The binder in this example covers a surface of strands, loops and an adjoining helix on a transposase IS200-like domain-containing protein from Spirochaetota. Every structure and binding effect described here is a computational prediction, and none is a laboratory measurement.

The target sequence is: MRKPRFTLPGARYHIIARANRGEFIFQRREIKDLFLALIRKAKKRYKFAIETFCIMDSHIHLIIRPLEGESISRIMQWLLSVFALRFNRRFGLIGHVWMDRFKSFILFTDAQRMKAHAYIANNPVSAGLVHSPYHYSHSAAKFILAGDFSIIEKPPLNLLEFYCNLEMTYHS

The starting design, a 65-residue minibinder, is: MPKTYTNEEAEEKIREAIERGEKSKTLVVAVDVEELPIESGEKASATVESESGKTLDVTFIFVDQ

Folding the sequences together gives this model.
Amino acid sequence: MRKPRFTLPGARYHIIARANRGEFIFQRREIKDLFLALIRKAKKRYKFAIETFCIMDSHIHLIIRPLEGESISRIMQWLLSVFALRFNRRFGLIGHVWMDRFKSFILFTDAQRMKAHAYIANNPVSAGLVHSPYHYSHSAAKFILAGDFSIIEKPPLNLLEFYCNLEMTYHS
Amino acid sequence: MPKTYTNEEAEEKIREAIERGEKSKTLVVAVDVEELPIESGEKASATVESESGKTLDVTFIFVDQ
């Protein structure tokens, strides 16, 4: 039998949260840094792993795995609400920062998982911001290159090989 | 026409089906193909296993929302 298997505990979620009206809420580097700092605080509050991420100017992508019965909805609602409060306070704003409730998609197969990793890593390249995933500072590819696992879970060998091959695809 | 589920609803239906002892299930799942690397009409299969060792063979059909 060749069908992929997964167990309901430890499901992987591709998360997308988009700014209201496509606003460039993350245009400033320090605001992207704020979001990462809040992820680190969330790790002290909830049990979860992040496999990959990318913080674009108007939206974020995560692959997140809630652990030990944690709720993806509670983790993301806390993270996005706290960010929105901090963002509005810093800029003297009111109203909704996020367009809608975050979108989530369970990655059911290894093929879907790997496609999502590639898609997220390539988002800055596809947007014309960099010519290699490894040149975008607020992404898992850059964190892997730097050996920084303060946000992402240290990837296993097969995932590291995937990222190595991804860099070679974009090297030229 | 089978009901189309959100991804979150599909997860719950899988849990319910395993608890009922079902052996196979086909689920139509709505996805935003503009935000996800999934094509409308794409199919995938997985075997889901509970902690008790019960299994469910799931065929997913993804459709653009």

The target surface includes strand residues F6 to L8, H14, I16, R18, K103, F105 and I106, loop residues K3, R5, F108 and T109, and a helical stretch from A111 to Y119. All edits are to the binder. Each mutant is built on and compared with the reference, the best design so far. The first reference is the starting design, which the model cannot place reliably on the target.

## Mutant 1

E8->V/E51->K leaves predicted affinity about where it was. The edits remove an acid from the binder's first helix and reverse a charge in a loop. The binder still has no dependable placement, so there are no contacts to interpret, and neither edit is kept.

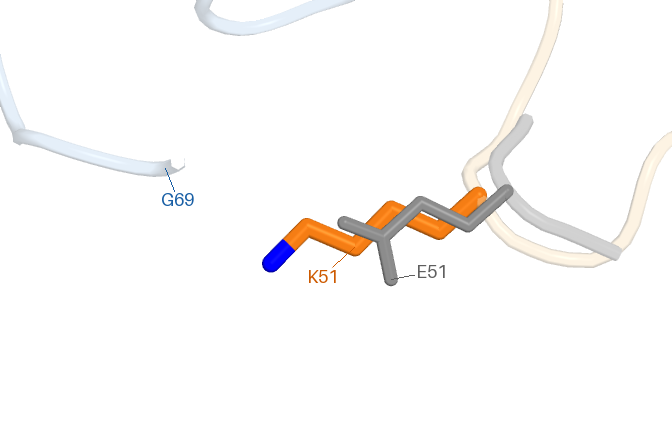
E51->K near target G69, with the old binder laid onto the new pose; in the close-ups, old side chains are gray, new ones orange and target residues blue. Here and below, any dashes link polar atoms that lie close in one sampled model; a bond that most other predictions lack is treated as absent in the text.

## Mutant 2

A44->D/V48->F is predicted to stabilize the complex greatly. Both edits lie in the binder's second strand, and contacts can now be read. Binder D44 rests against target T109 and forms a hydrogen bond with it, while binder F48 nestles among target F6, L8 and F108. A large ring plausibly fills this hydrophobic patch better than valine, but the credit belongs to the pair of edits. This mutant becomes the reference.

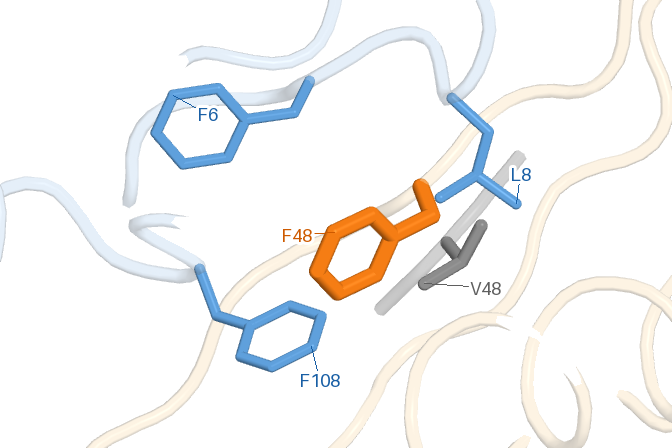
V48->F with target F6, L8 and F108.

## Mutant 3

S45->A makes no real difference in the prediction. Serine and alanine at this second-strand position both only graze target K3 and T109, so the hydroxyl appears dispensable. Small rearrangements elsewhere, including a salt bridge from binder E35 to target K103, bring no net gain. The reference stands.

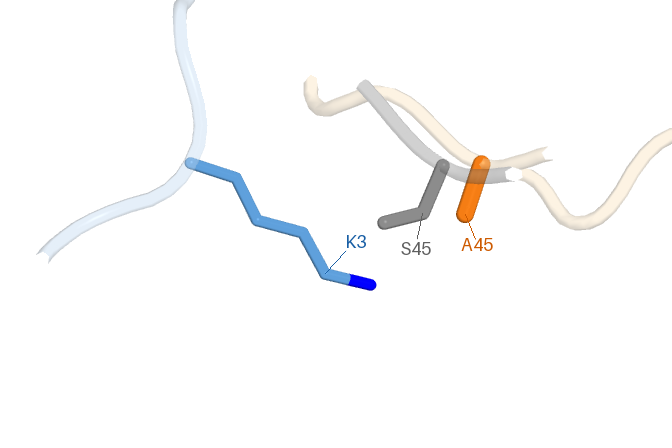
S45->A beside target K3.

## Mutant 4

With R15->I, the binder is about as likely to bind as before, by the model. In its first helix, arginine lies against target L8, and isoleucine reaches both L8 and F6. Meanwhile binder T47 loses its backbone hydrogen bond to target F6, which may offset the added hydrophobic contact. The edit is not kept.

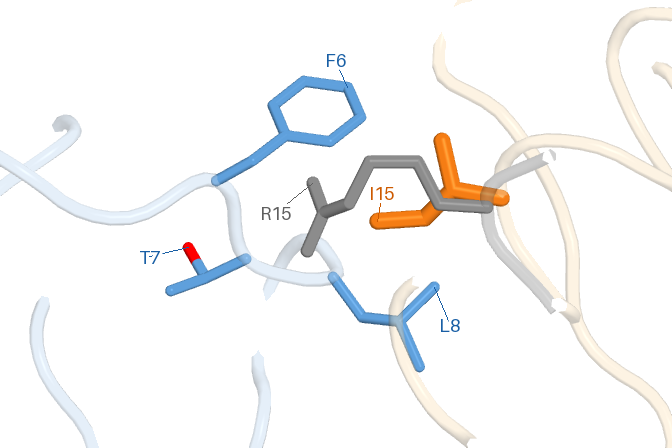
R15->I with target F6, T7 and L8.

## Mutant 5

For D44->N/E49->Q, predicted affinity falls. Both second-strand acids become neutral amides, and the pose shifts. Binder N44 keeps the hydrogen bond to target T109, but binder Q49 lacks the glutamate's salt bridge to target R5 and its backbone bond to F6. Binder T47 also loses its backbone bond to target F6. Losing negative charge near target K3 and R5 may loosen the strand pairing, though the edits cannot be separated here. Both are dropped.

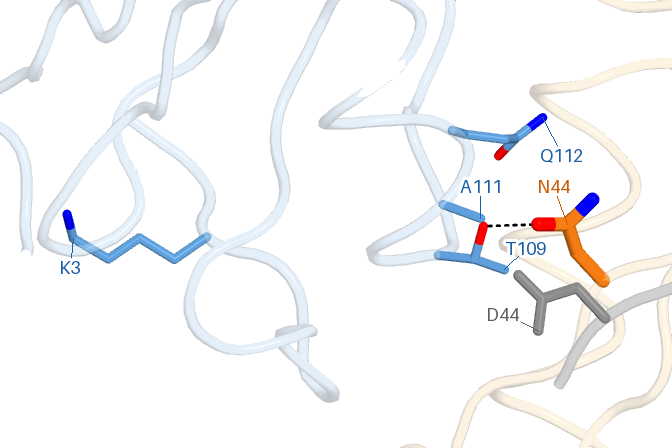
D44->N with target K3, T109, A111 and Q112.

## Mutant 6

E35->R/E42->Q comes out behind in the prediction. Binder loop residue E35 lies against target I16 and forms a salt bridge with R18, whereas arginine puts a positive charge close to target K103. In the binder's second strand, Q42 retains a hydrogen bond to target K115 in place of a salt bridge. Either edit could hurt, since each removes an acid facing a basic residue. The reference is unchanged.

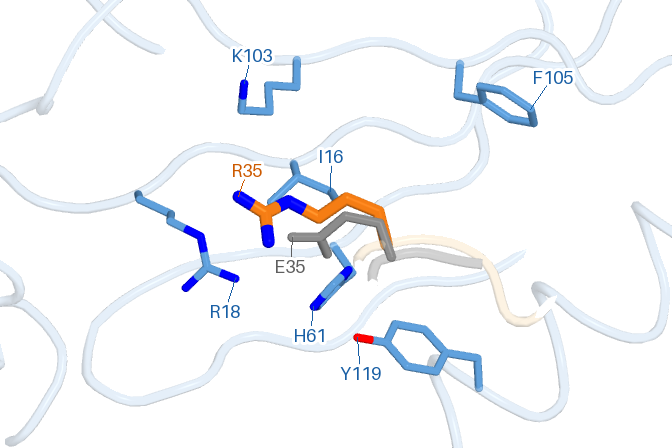
E35->R with target I16, R18, K103 and F105.

## Mutant 7

N7->L/E35->D is predicted to destabilize the complex severely, and the model can no longer settle on a pose. Binder N7, in the first helix, donates a hydrogen bond to the backbone of target I106, which a leucine side chain cannot do. Aspartate at binder position 35 keeps the charge but may be too short to reach target R18. Either loss could be responsible, and both edits are discarded.

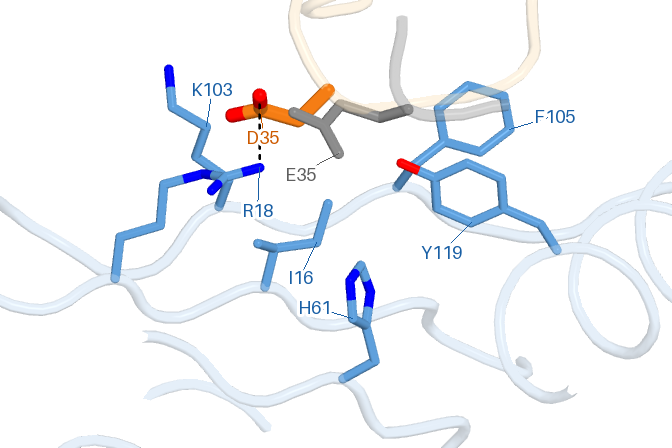
E35->D with target I16, R18, K103 and F105.

## Mutant 8

D44->L/F62->N makes the binder far less likely to bind, by the model, and its placement becomes uncertain. Leucine cannot reproduce the hydrogen bond from binder D44 to target T109. In the binder's third strand, asparagine replaces a broad ring that lies against target T109 and Q112. The edits thus disturb the same area in different ways, and their shares are unknown. Neither is retained.

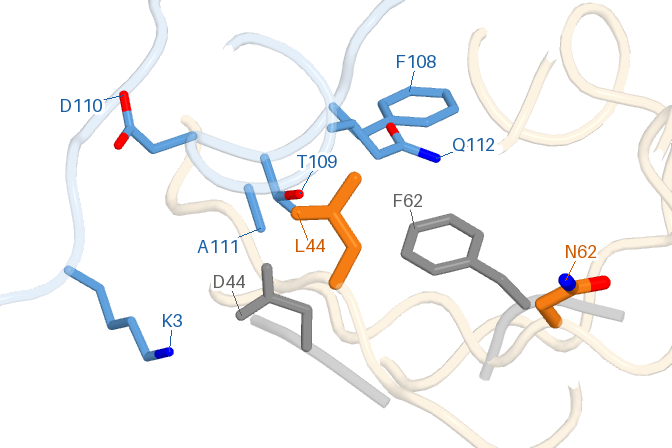
D44->L/F62->N laid onto the earlier design's pose, with target K3, F108, T109 and Q112.

## Mutant 9

E49->R leaves the predicted stability of the complex essentially unchanged. Binder R49 gives up the salt bridge to target R5 and the backbone bond to F6, and merely brushes P9. Those contacts therefore seem expendable. This points toward D44->N as the costlier edit in mutant 5, although glutamine at 49 is not tested alone. The reference keeps E49.

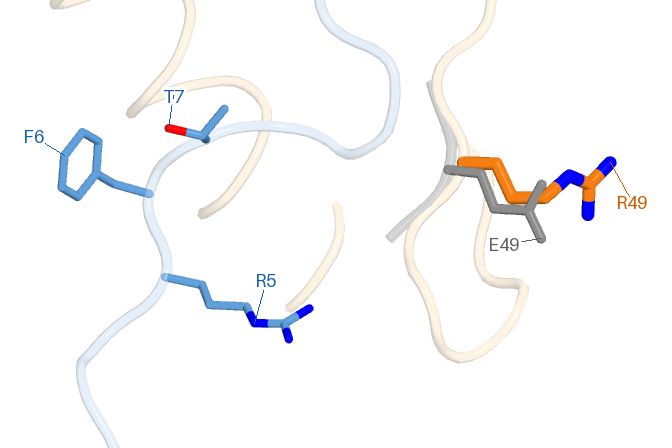
E49->R with target R5, F6 and T7.

## Mutant 10

With L36->Q, predicted affinity rises. Leucine in this binder loop leans on K115 and A116 of the target helix, while glutamine lies against target F105. Binder E35 gains contact with target K103, and the binder's first helix with target F6 and L8, although binder T47 and F48 lose contact with target F6. A flexible polar side chain may let the loop sit more comfortably along the target strand. This mutant is the new reference.

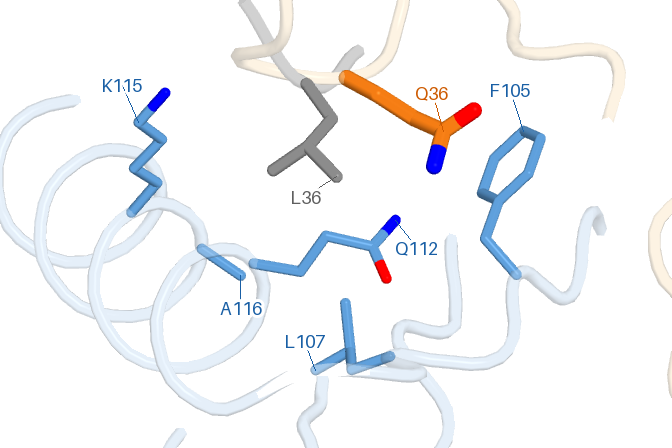
L36->Q with target F105, K115 and A116.

## Mutant 11

D32->L/Q36->L falls far behind in the prediction. Both leucines in the binder loop touch target F105, and L36 also reaches target H14, but the salt bridge from binder D32 to target K103 is gone. Undoing the previous edit probably explains part of the drop, and leaving the lysine without this partner may add to it. Hydrophobic contact evidently does not compensate, and the edits are dropped.

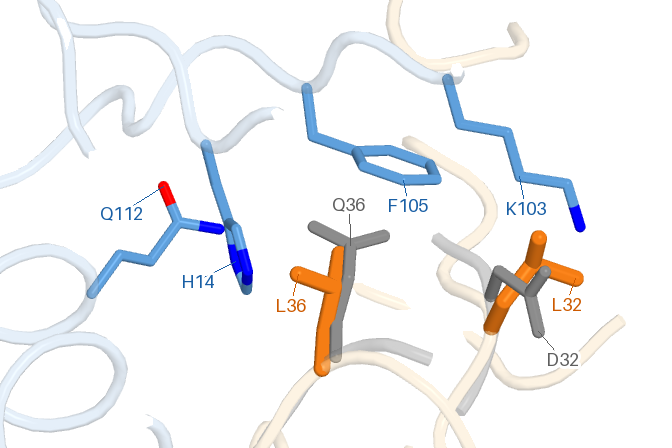
D32->L/Q36->L with target H14, K103, F105 and Q112.

## Mutant 12

Predicted affinity falls sharply with P37->S/I38->R. Binder P37 sits against target K115 and Y119, whereas serine forms a backbone hydrogen bond to K115 but loses Y119. Binder I38 touches target Q112, while arginine brings a like charge near K115. Binder E35 also loses its salt bridge to target R18. A looser loop and charge repulsion are both plausible causes. The reference stays.

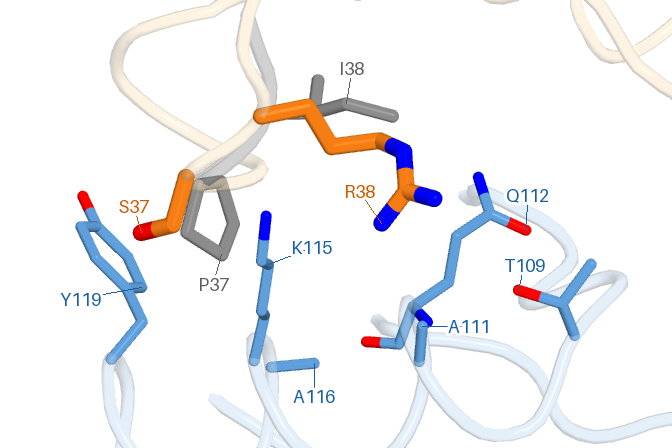
P37->S/I38->R with target Q112, K115, A116 and Y119.

## Mutant 13

S45->T is predicted to stabilize the complex. Like serine, binder T45 only skims the target, near K3 and T109, and binder E11, I14 and F48 actually lose contact with target L8. The contacts do not explain the gain. Threonine's branched side chain favors strand conformations, so it may steady the binder's second strand in a way that neither serine nor alanine does. This mutant takes over as the reference.

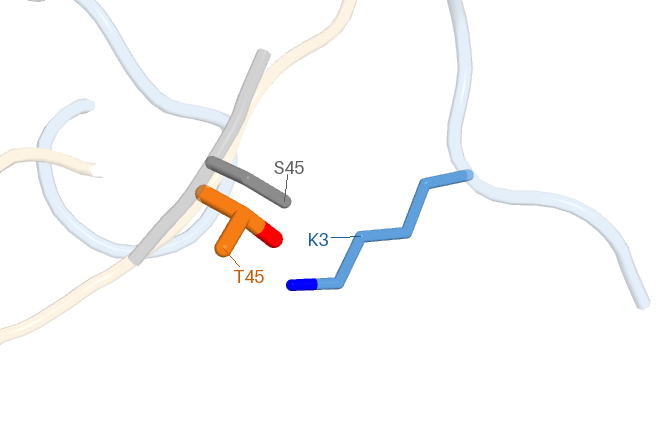
S45->T beside target K3.

## Mutant 14

R15->Q comes out level in the prediction. Binder R15 now has only fleeting contact with target L8 and P9, while glutamine rests on target F6 and forms a hydrogen bond to its backbone. As with isoleucine, added contact brings no benefit, suggesting a tolerant position at the edge of the interface. Arginine stays.

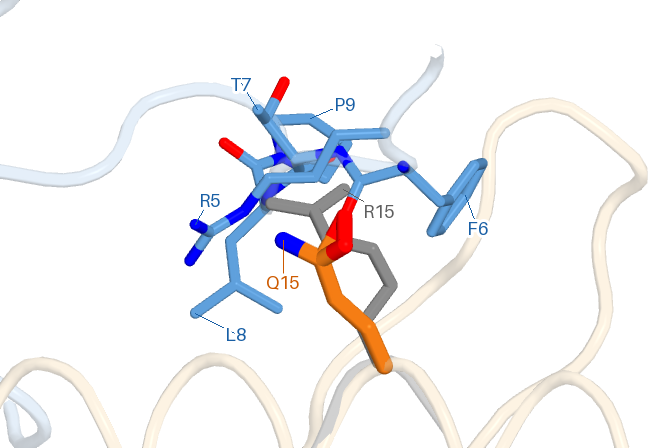
R15->Q with target F6, L8 and P9.

## Mutant 15

After I38->M, the binder is less likely to bind, by the model. Isoleucine in this reference hardly reaches target Q112, and methionine makes fuller contact. However, binder D32, earlier in the same loop, comes away from target F105. The longer, unbranched side chain may shift the loop at a cost greater than the local gain. The edit is set aside.

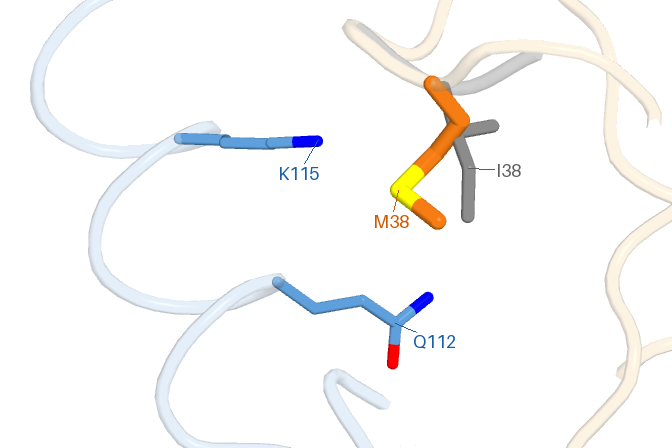
I38->M with target Q112 and K115.

## Mutant 16

Predicted affinity holds steady with A46->S. In the binder's second strand, alanine touches target F6 and T109. Serine keeps T109 and trades the F6 contact for a hydrogen bond to the backbone of target F108. The exchange appears even, so either small side chain fits. The reference keeps alanine.

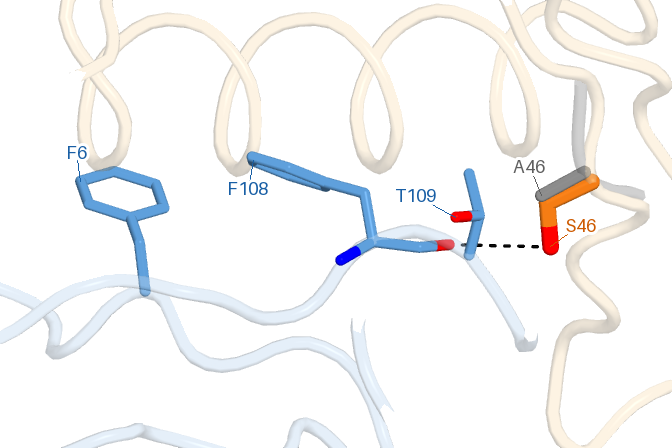
A46->S with target F6, F108 and T109.

## Mutant 17

E42->Y is predicted to destabilize the complex strongly. Binder E42 forms a salt bridge with target K115, whereas tyrosine lies against target A111. The bridge from binder D32 to target K103 also disappears, and new hydrogen bonds to target Y13 and Y119 do not make up the loss. This single edit suggests that the acid at 42 helps position the binder, consistent with mutant 6, though tyrosine's bulk may also matter. It is not kept.

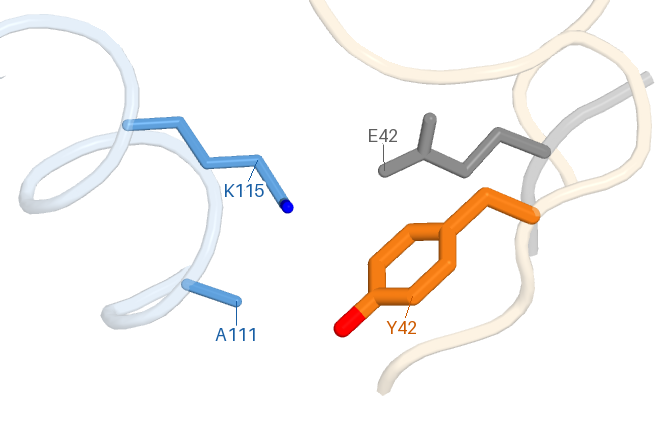
E42->Y with target A111 and K115.

## Mutant 18

R15->Q/I38->M ends up behind the reference in the prediction. Binder Q15 touches target L8 and binder M38 meets target Q112, while binder D32 and E35 both leave target F105. On their own, the glutamine is neutral and the methionine unfavorable, so M38 is the likely cause. Extra contacts from the binder's first helix do not rescue it, and both edits are dropped.

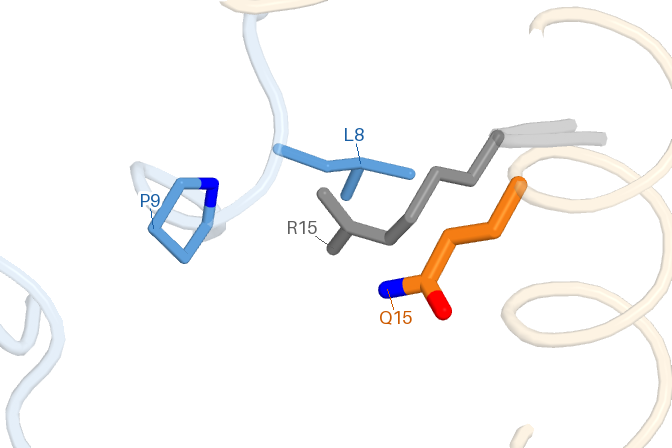
R15->Q with target L8 and P9.

## Mutant 19

F62->Y lowers predicted affinity. The ring in the binder's third strand changes partners, from target Q112 to F105. Binder D32 and E35 lose contact with target F105, and D32 loses its salt bridge to K103, although binder Q36 gains a hydrogen bond to target H14. Accommodating the added hydroxyl may displace the binder loop. The reference keeps phenylalanine.

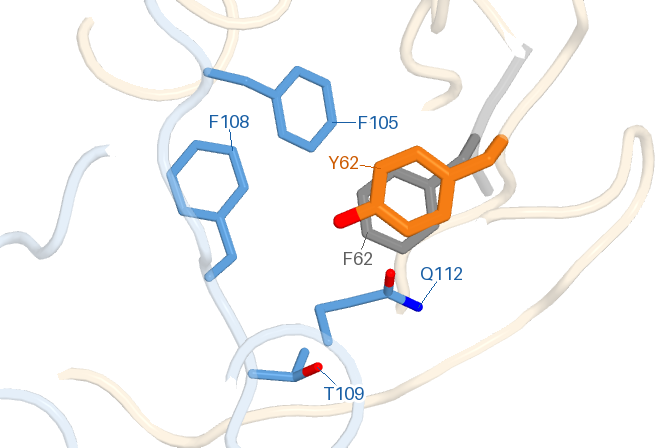
F62->Y with target F105, F108, T109 and Q112.

## What the target favors

The best design overall is mutant 13, which carries L36->Q/A44->D/S45->T/V48->F. It comes out far ahead of the start in the prediction, and the model is confident of its interface.

Its sequence is: MPKTYTNEEAEEKIREAIERGEKSKTLVVAVDVEEQPIESGEKDTATFESESGKTLDVTFIFVDQ

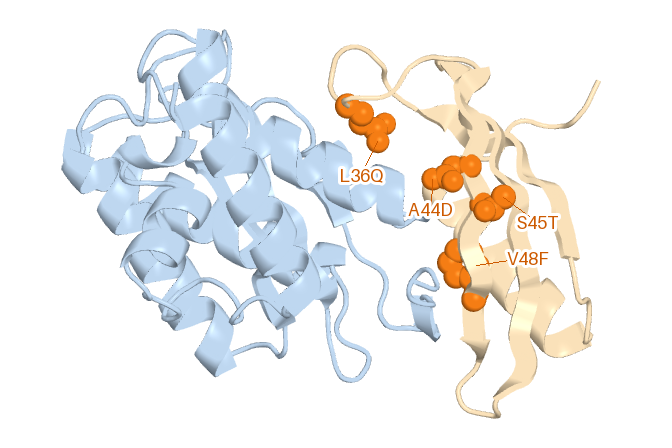
The whole final complex, with the target pale blue, the binder pale orange and side chains that differ from the start as orange spheres.

The predictions favor a hydrophobic center bordered by acids. Binder F48 covers target F6 and F108, and binder A10, I14 and F60 also gather around F108. Backbone hydrogen bonds join binder T47 and E49 to the target strand at F6 and L8, while binder N7 bonds to the backbone of target I106. Around this center, binder D32 pairs with target K103, E35 with R18, E42 with K115, and D44 with K3 and T109. The clearest evidence is for glutamate at 42, since the other acids in that group, like N7 and F48, are changed only alongside another edit.

Elsewhere in the binder, the model prefers glutamine to leucine at 36, isoleucine to methionine at 38, threonine to serine at 45, and phenylalanine to tyrosine at 62. Proline at 37, against target K115 and Y119, seems worth keeping. Binder position 15 tolerates varied side chains, 46 accepts alanine or serine, and 49 even accepts a charge reversal.

The predictions argue against placing positive charge near target K103 or K115, replacing the acids that face them with hydrophobic residues, or pulling the binder loop away from target F105. Added contact at the rim tends to bring no predicted gain, and it can cost more than it offers when that loop is disturbed.